# Reshaping a nanobody against an ATP synthase epsilon subunit

The target is the epsilon subunit of the ATP synthase F1 subcomplex from Katanobacteria. Its binding site spans several strands and their neighbouring loops.

Target sequence: MKSNPITDHLEVTVRSRDKNYFTGRALSISSQNAKGPFDILPMHANFITLLTSNVTIKKETGEEQIVKIEKGVLRVMSGKVDVFVESLA

Starting nanobody: QVQLQESGGGLVQPGGSLRLSCAASGSISSIFLMGWYRQAPGKQREQVATIFRSGNILYADSVKGRFTISRDNAKNTVYLQMNSLKPEDTAVYYCNAVYIRGGSDAEESWGQGTQVTVSS

Backbone model:
Amino acid sequence: MKSNPITDHLEVTVRSRDKNYFTGRALSISSQNAKGPFDILPMHANFITLLTSNVTIKKETGEEQIVKIEKGVLRVMSGKVDVFVESLA
Amino acid sequence: QVQLQESGGGLVQPGGSLRLSCAASGSISSIFLMGWYRQAPGKQREQVATIFRSGNILYADSVKGRFTISRDNAKNTVYLQMNSLKPEDTAVYYCNAVYIRGGSDAEESWGQGTQVTVSS
């Protein structure tokens, strides 16, 4: 089976040890690191960073979901965004 | 820079066990997390188990209760104990480390991978 590149959405997983906050397609992911706010759009280059604020998920419907976190790691690789939440509120 | 070396892969029957090791060297004091990913033929690389410097651990749902990640800080090594192996666990397993370089900048390193094959 041949794998297709991601061109118009992100495949997103946001989870902690105890909970899955979101798994699905998104139009964008927004958050902050120590350098300030940033956005991840489809076809974003590979990227990894430490999160210092909440994660906002813009779903394919246009609706936004905010996942409140204290600390975490965000990784982008080939259109897949994984957010690993380290610290629970 | 962090360098990673995996070992412990092999061929095993369904229901069997293997233990993978990943030794880190270089700028190891800056490592924020280590873990294991796997990639089966025709599939995307997927997270299997992650251990943060804090000791927090994340497992993929497909391996919970069967796999255990652990860390030996004296040896700068993480282990993946894989029990009750299934054919679906067949993949190349990659060690991964995320480390901090300068302030909040993060980088990652990957090992070369070790093959795990579960077949009767």

The site combines hydrophobic target residues (Ile48, Leu50, Val73, Phe84) with charged ones (Arg15, Arg17, Lys35, Arg75, Glu86). Every structure here, and every gain, loss or tie, is computed rather than measured.

Each design is compared with the parent, the best design so far. Residues belong to the nanobody unless labelled as the target's.

## Design 1

Predicted binding improves after p.Phe32Tyr, p.Val98Ile, p.Ile100Leu and p.Gly103Asp. In CDR1, Tyr32 keeps the ring against target Leu50 and Val73 and adds a hydrogen bond to target Glu86. In CDR3, Ile98 and Leu100 preserve the packing on target Ile48 and Leu50, while Asp103 grazes target Ala34.

Nearby, Ser104 gains contacts with target Asn33 and Thr49, though Asn96 loses its hydrogen bond to target Arg75. This design alone cannot apportion the credit. All four mutations enter the parent.

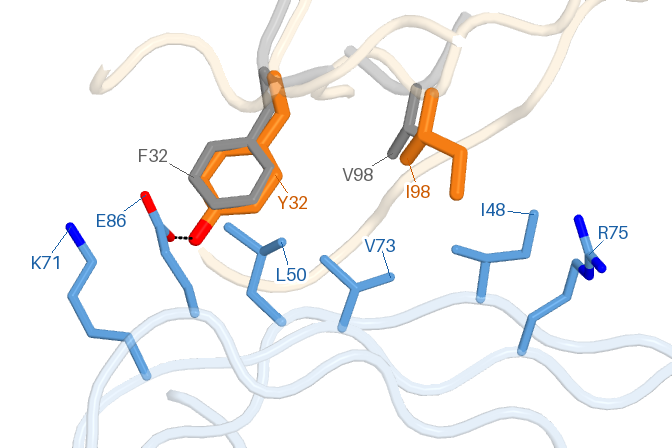
Mutations p.Phe32Tyr and p.Val98Ile, with old side chains gray, new ones orange, and target residues including Ile48, Leu50, Val73 and Glu86 blue. Only one of the repeated predictions is pictured each time, with dashes for its possible hydrogen bonds; the text goes by what most predictions agree on, which may be fewer bonds.

## Design 2

Swap in p.Asn56Thr and the nanobody ends up a stronger predicted binder. Asn56 in CDR2 rests against target Glu86 and hydrogen-bonds to its backbone, whereas the shorter threonine hardly reaches it. The contacts do not explain the gain, but they show that a hydrogen bond can be dispensable. This design becomes the parent.

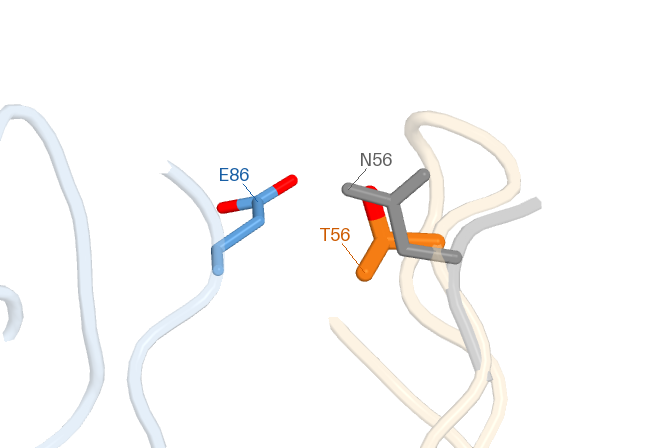
Mutation p.Asn56Thr beside target Glu86.

## Design 3

Combining p.Tyr32Arg, p.Phe52Tyr, p.Leu100Trp and p.Ala106Lys probably makes a much worse binder. No reliable pose emerges, so only the old contacts can guide us. In the parent, all four positions lie against hydrophobic target residues, among them Ile48, Leu50 and Phe84. Added charge and bulk may suit that surface poorly. The parent stays.

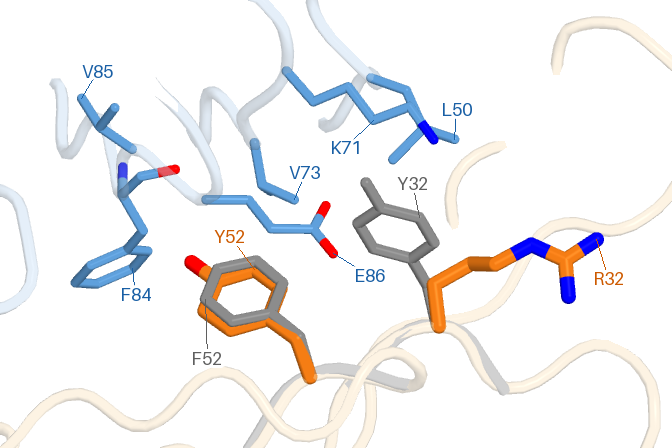
Mutations p.Phe52Tyr and p.Tyr32Arg, laid onto the parent's pose, near target Leu50, Val73, Phe84 and Glu86.

## Design 4

All told, the variant with p.Leu33Asn, p.Phe52Tyr, p.Ile57Leu and p.Tyr59Arg is predicted to bind far more weakly. Its placement is uncertain. In the parent, Leu33 covers target Val73 and Phe52 meets target Phe84 and Glu86, so greater polarity could disturb this packing. Tyr52 also appears in Design 3, but is never tested alone. Nothing is kept.

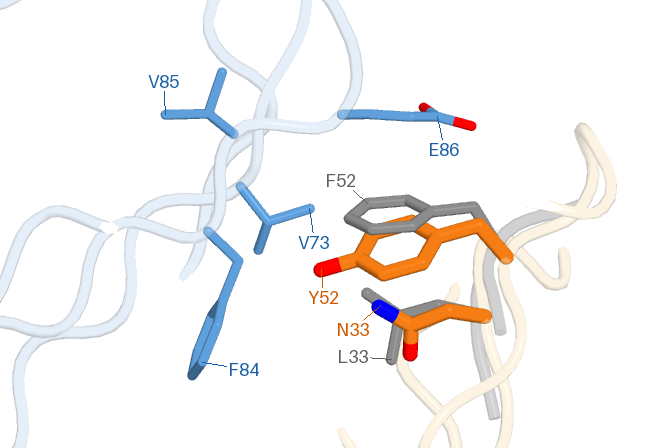
Mutations p.Phe52Tyr and p.Leu33Asn with target Val73, Phe84 and Glu86.

## Design 5

Modelled binding after p.Tyr32Arg, p.Leu58Gly, p.Leu100Tyr and p.Ser104Gly moves sharply downward. Arg32 and Tyr100 still reach target Leu50, but position 32 loses target Val73 and Glu86. Gly58 gives up target Ser16 and Phe84, and neighbouring Tyr59 loses its backbone hydrogen bond to target Arg15.

Gly104 keeps the bond to target Thr49 but loses target Asn33, Ala34 and Leu50. The glycines plausibly both remove packing and loosen their loops. The parent is unchanged.

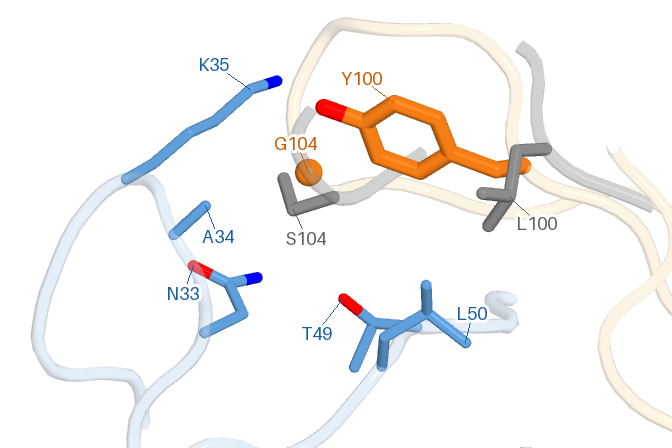
Mutations p.Ser104Gly and p.Leu100Tyr with target Asn33, Ala34, Thr49 and Leu50.

## Design 6

The mutation p.Glu107Ser yields a binder expected to grip about as firmly as the parent. Either residue at this CDR3 position only brushes target Ile48, suggesting that the charge contributes little. The parent keeps Glu107.

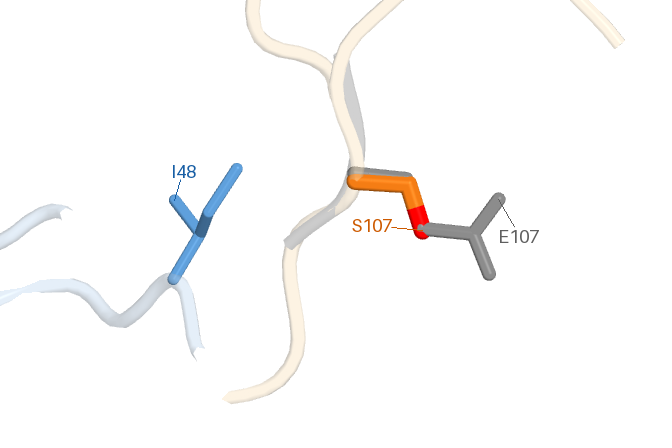
Mutation p.Glu107Ser beside target Ile48.

## Design 7

Predicted binding deteriorates after p.Tyr32Arg, p.Tyr59Trp, p.Asp105Ser and p.Glu108Asp. Arg32 again loses target Val73 and Glu86, and neutral Ser105 cannot maintain the salt bridge to target Lys35. Trp59 retains the backbone bond to target Arg15, and Asp108 still pairs with target Arg75. Positions 32 and 105 are therefore the likelier causes. The design is set aside.

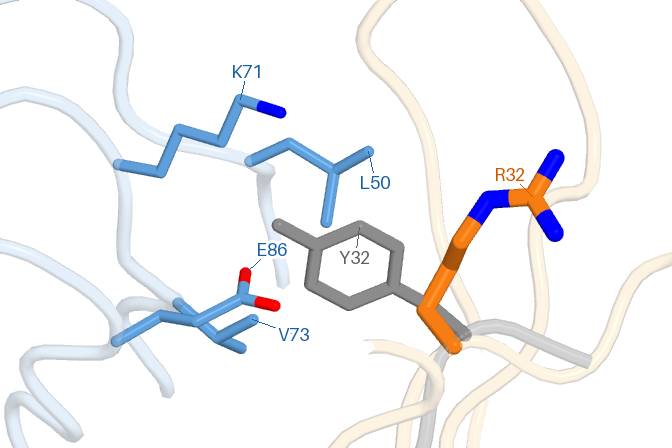
Mutation p.Tyr32Arg with target Leu50, Lys71, Val73 and Glu86.

## Design 8

Make the reversion p.Tyr32Phe and the nanobody ends up a weaker predicted binder. The ring still sits on target Leu50 and Val73, but the hydrogen bond to target Glu86 disappears. Because only a hydroxyl is removed, the comparison isolates its value, which probably comes from that bond. Tyr32 stays.

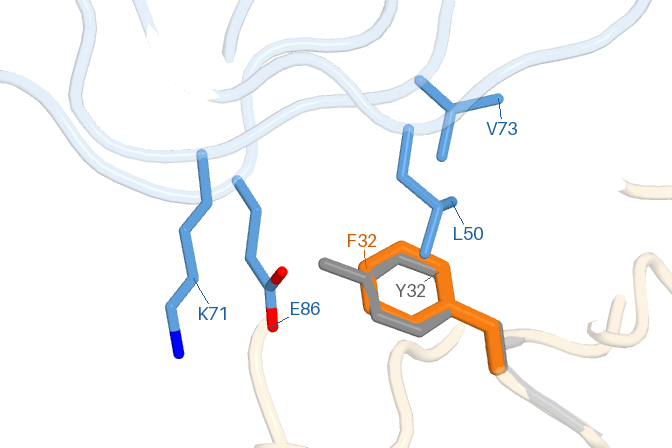
Mutation p.Tyr32Phe with target Leu50, Lys71, Val73 and Glu86.

## Design 9

Together, p.Tyr32Trp, p.Ser54Arg, p.Ser104Glu and p.Glu108Ile are expected to give a much worse binder. The complex cannot be modelled reliably. In the parent, Tyr32 and Ser54 hydrogen-bond to target Glu86, Ser104 nestles against target Asn33 and Ala34, and Glu108 pairs with target Arg75. Isoleucine cannot form that salt bridge, and the other replacements may be too large. None is retained.

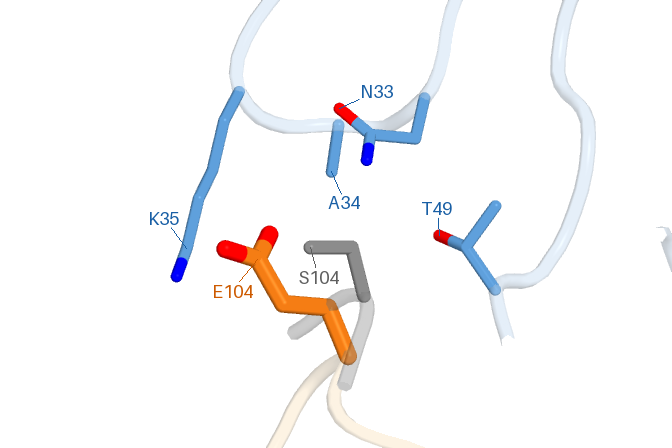
Mutation p.Ser104Glu with target Asn33, Ala34, Lys35 and Thr49.

## Design 10

Overall, the p.Ile57Thr variant is predicted to bind much like the parent. Position 57 in CDR2 skims target Arg17 either way. Leu58 gains contact with that arginine, and framework Asp61 forms a salt bridge with target Arg15, so extra contacts need not bring a gain. The parent stands.

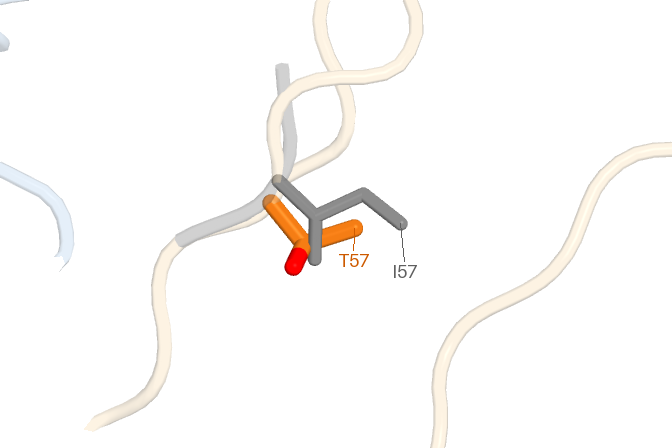
Mutation p.Ile57Thr, with no target residue close enough to draw.

## Design 11

Computed binding after p.Tyr32Leu, p.Leu33Tyr, p.Ile57Phe and p.Leu100Ile falls steeply. There is no dependable pose to inspect. Leu32 lacks the hydroxyl that serves target Glu86, and Tyr33 may crowd target Val73, where leucine fits. Staying broadly hydrophobic seems insufficient when shapes change. The mutations are dropped.

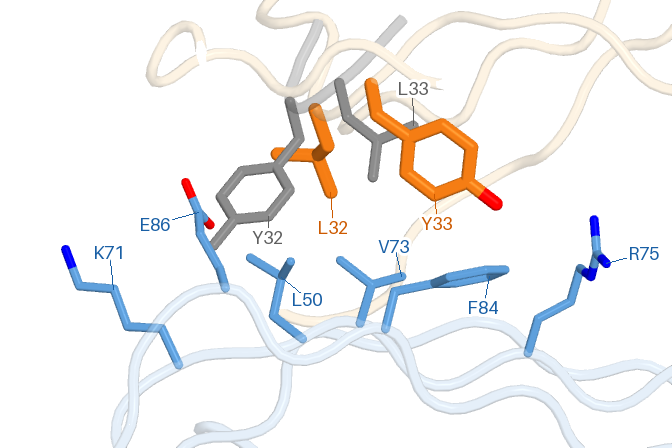
Mutations p.Tyr32Leu and p.Leu33Tyr with target Leu50, Val73, Phe84 and Glu86.

## Design 12

Introducing p.Ile28Val yields a predicted grip comparable to the parent's. Neither side chain at this CDR1 position makes lasting contact with the target, which probably explains why trimming it matters little. Ile28 remains.

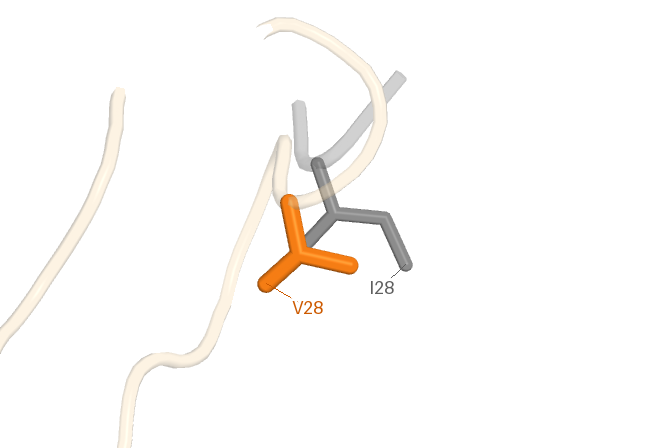
Mutation p.Ile28Val, with no target residue near enough to show.

## Design 13

Predicted binding deteriorates greatly after p.Leu58Trp, p.Asp103Val, p.Ala106Tyr and p.Glu108Asp. Both aromatics touch more surface: Trp58 adds target Arg15 and Arg17, and Tyr106 adds target Thr49 and Leu50. However, position 106 loses its backbone hydrogen bond with target Ile48. Leu33, Ile98 and Leu100 also leave target Val73, Ile48 and Leu50, respectively. The bulk may prop the surfaces apart. The parent is retained.

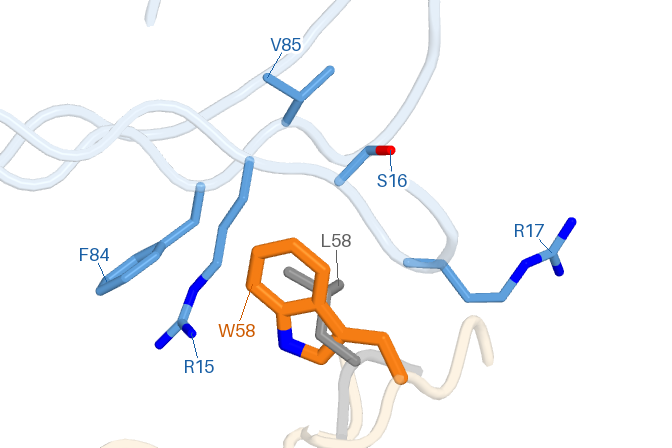
Mutation p.Leu58Trp with target Arg15, Ser16, Arg17 and Phe84.

## Design 14

Swap in p.Tyr32Phe, p.Ile57Thr, p.Leu100Ile and p.Asp103Leu and the modelled binder ends up weaker. Ile100 still meets target Leu50, Leu103 settles on target Ala34, and Asp61 pairs with target Arg15. Yet Phe32 forfeits the hydrogen bond to target Glu86, which Design 8 suggests could account for the decline. The parent stays.

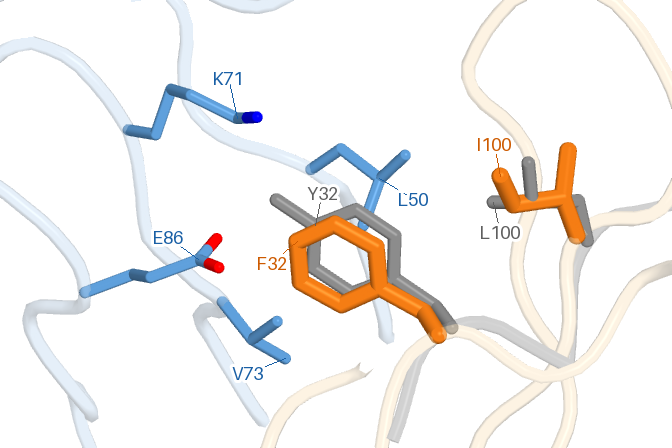
Mutations p.Tyr32Phe and p.Leu100Ile with target Leu50, Val73 and Glu86.

## Design 15

The set p.Thr56Asp, p.Ile57Glu, p.Leu100Gly and p.Ala106Pro is predicted to make a far worse binder. Asp56 gains a salt bridge with target Arg17, but Gly100 has no side chain to cover target Leu50. Pro106, which lacks an amide hydrogen, loses the backbone bond with target Ile48. Tyr32 and Ser54 also lose their bonds to target Glu86, suggesting that the disruption spreads between loops. Nothing carries forward.

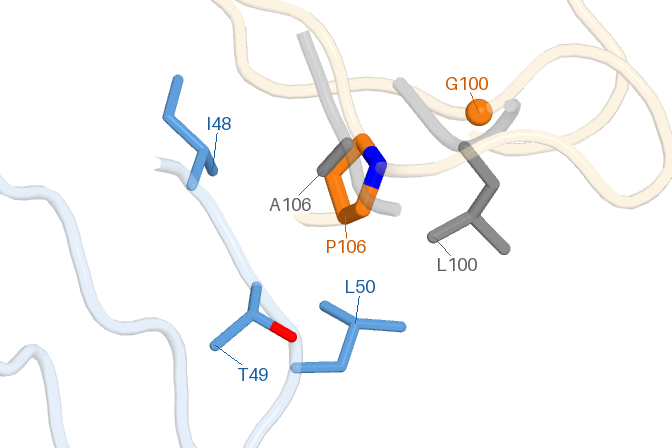
Mutations p.Ala106Pro and p.Leu100Gly with target Ile48, Thr49 and Leu50.

## Design 16

On balance, the variant with p.Tyr32Ser, p.Asp103His, p.Ser104Thr and p.Asp105Pro binds more weakly in the model. Small Ser32 retains only target Leu50. Thr104 loses serine's packing and its backbone bonds to target Thr49 and Leu50, while Pro105 trades the salt bridge with target Lys35 for contact with target Phe47. A branched residue beside proline may reshape CDR3. The design is discarded.

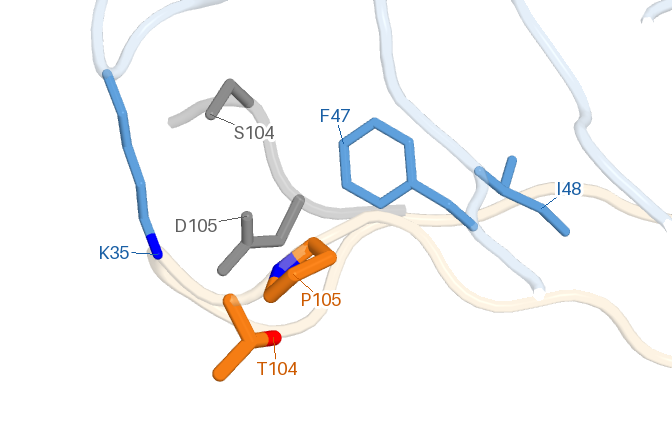
Mutations p.Ser104Thr and p.Asp105Pro, with the parent laid onto the new pose, near target Lys35, Phe47 and Ile48.

## Design 17

Modelled binding after p.Ile57Thr, p.Leu58Ile, p.Gly102Ser and p.Glu107Ser moves upward. Ile58 keeps target Ser16 and Phe84 and adds target Arg15, which also pairs with Asp61. Ser102 makes no persistent contact, and Thr57 and Ser107 are each about neutral alone. The altered branching at position 58 is thus a plausible cause, although no design isolates it. All four mutations are kept.

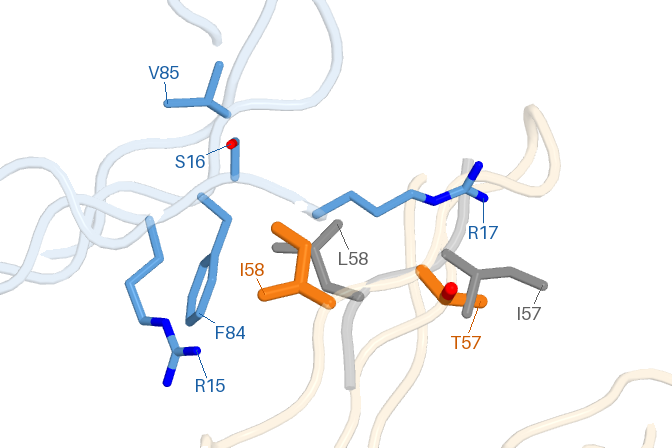
Mutations p.Leu58Ile and p.Ile57Thr with target Arg15, Ser16, Arg17 and Phe84.

## The resulting nanobody

Design 17 is the best overall and is predicted to bind far better than the start, with a confidently modelled interface. It carries p.Phe32Tyr, p.Asn56Thr, p.Ile57Thr, p.Leu58Ile, p.Val98Ile, p.Ile100Leu, p.Gly102Ser, p.Gly103Asp and p.Glu107Ser.

Final sequence: QVQLQESGGGLVQPGGSLRLSCAASGSISSIYLMGWYRQAPGKQREQVATIFRSGTTIYADSVKGRFTISRDNAKNTVYLQMNSLKPEDTAVYYCNAIYLRSDSDASESWGQGTQVTVSS

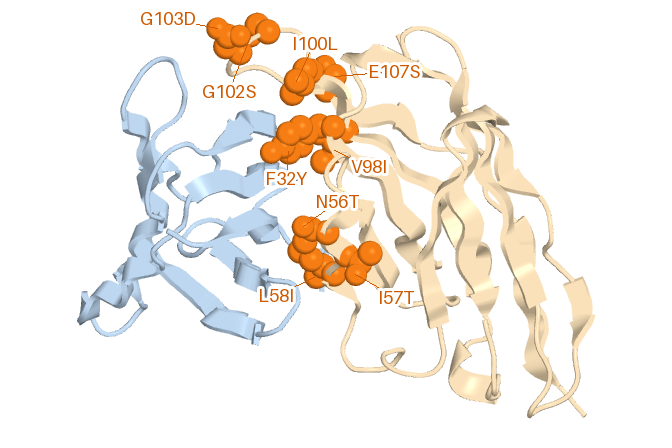
The final complex, with the target pale blue, the nanobody pale orange and side chains that differ from the start as orange spheres.

## What this target wants

The predictions favor closely fitted hydrophobic packing supported by polar partners. The clearest preference is Tyr32, whose ring covers target Leu50 and Val73 while its hydroxyl reaches target Glu86. Aliphatic Leu33, Ile58, Ile98 and Leu100, together with Phe52, extend the packing across target Ile48, Leu50, Val73 and Phe84.

The favored designs keep small Ser104 and Ala106, whose backbones bond to the target strand from Ile48 to Leu50. Ser54 offers a hydroxyl to target Glu86, and acidic Asp61, Asp105 and Glu108 meet target Arg15, Lys35 and Arg75, respectively. Positions 28, 57 and 107 tolerate the single mutations tried.

The predictions argue against removing the Tyr32 hydroxyl. Less certainly, since these mutations come in groups, they disfavor charge against the hydrophobic surface, glycine at packing positions, and bulk or proline along positions 104 to 106.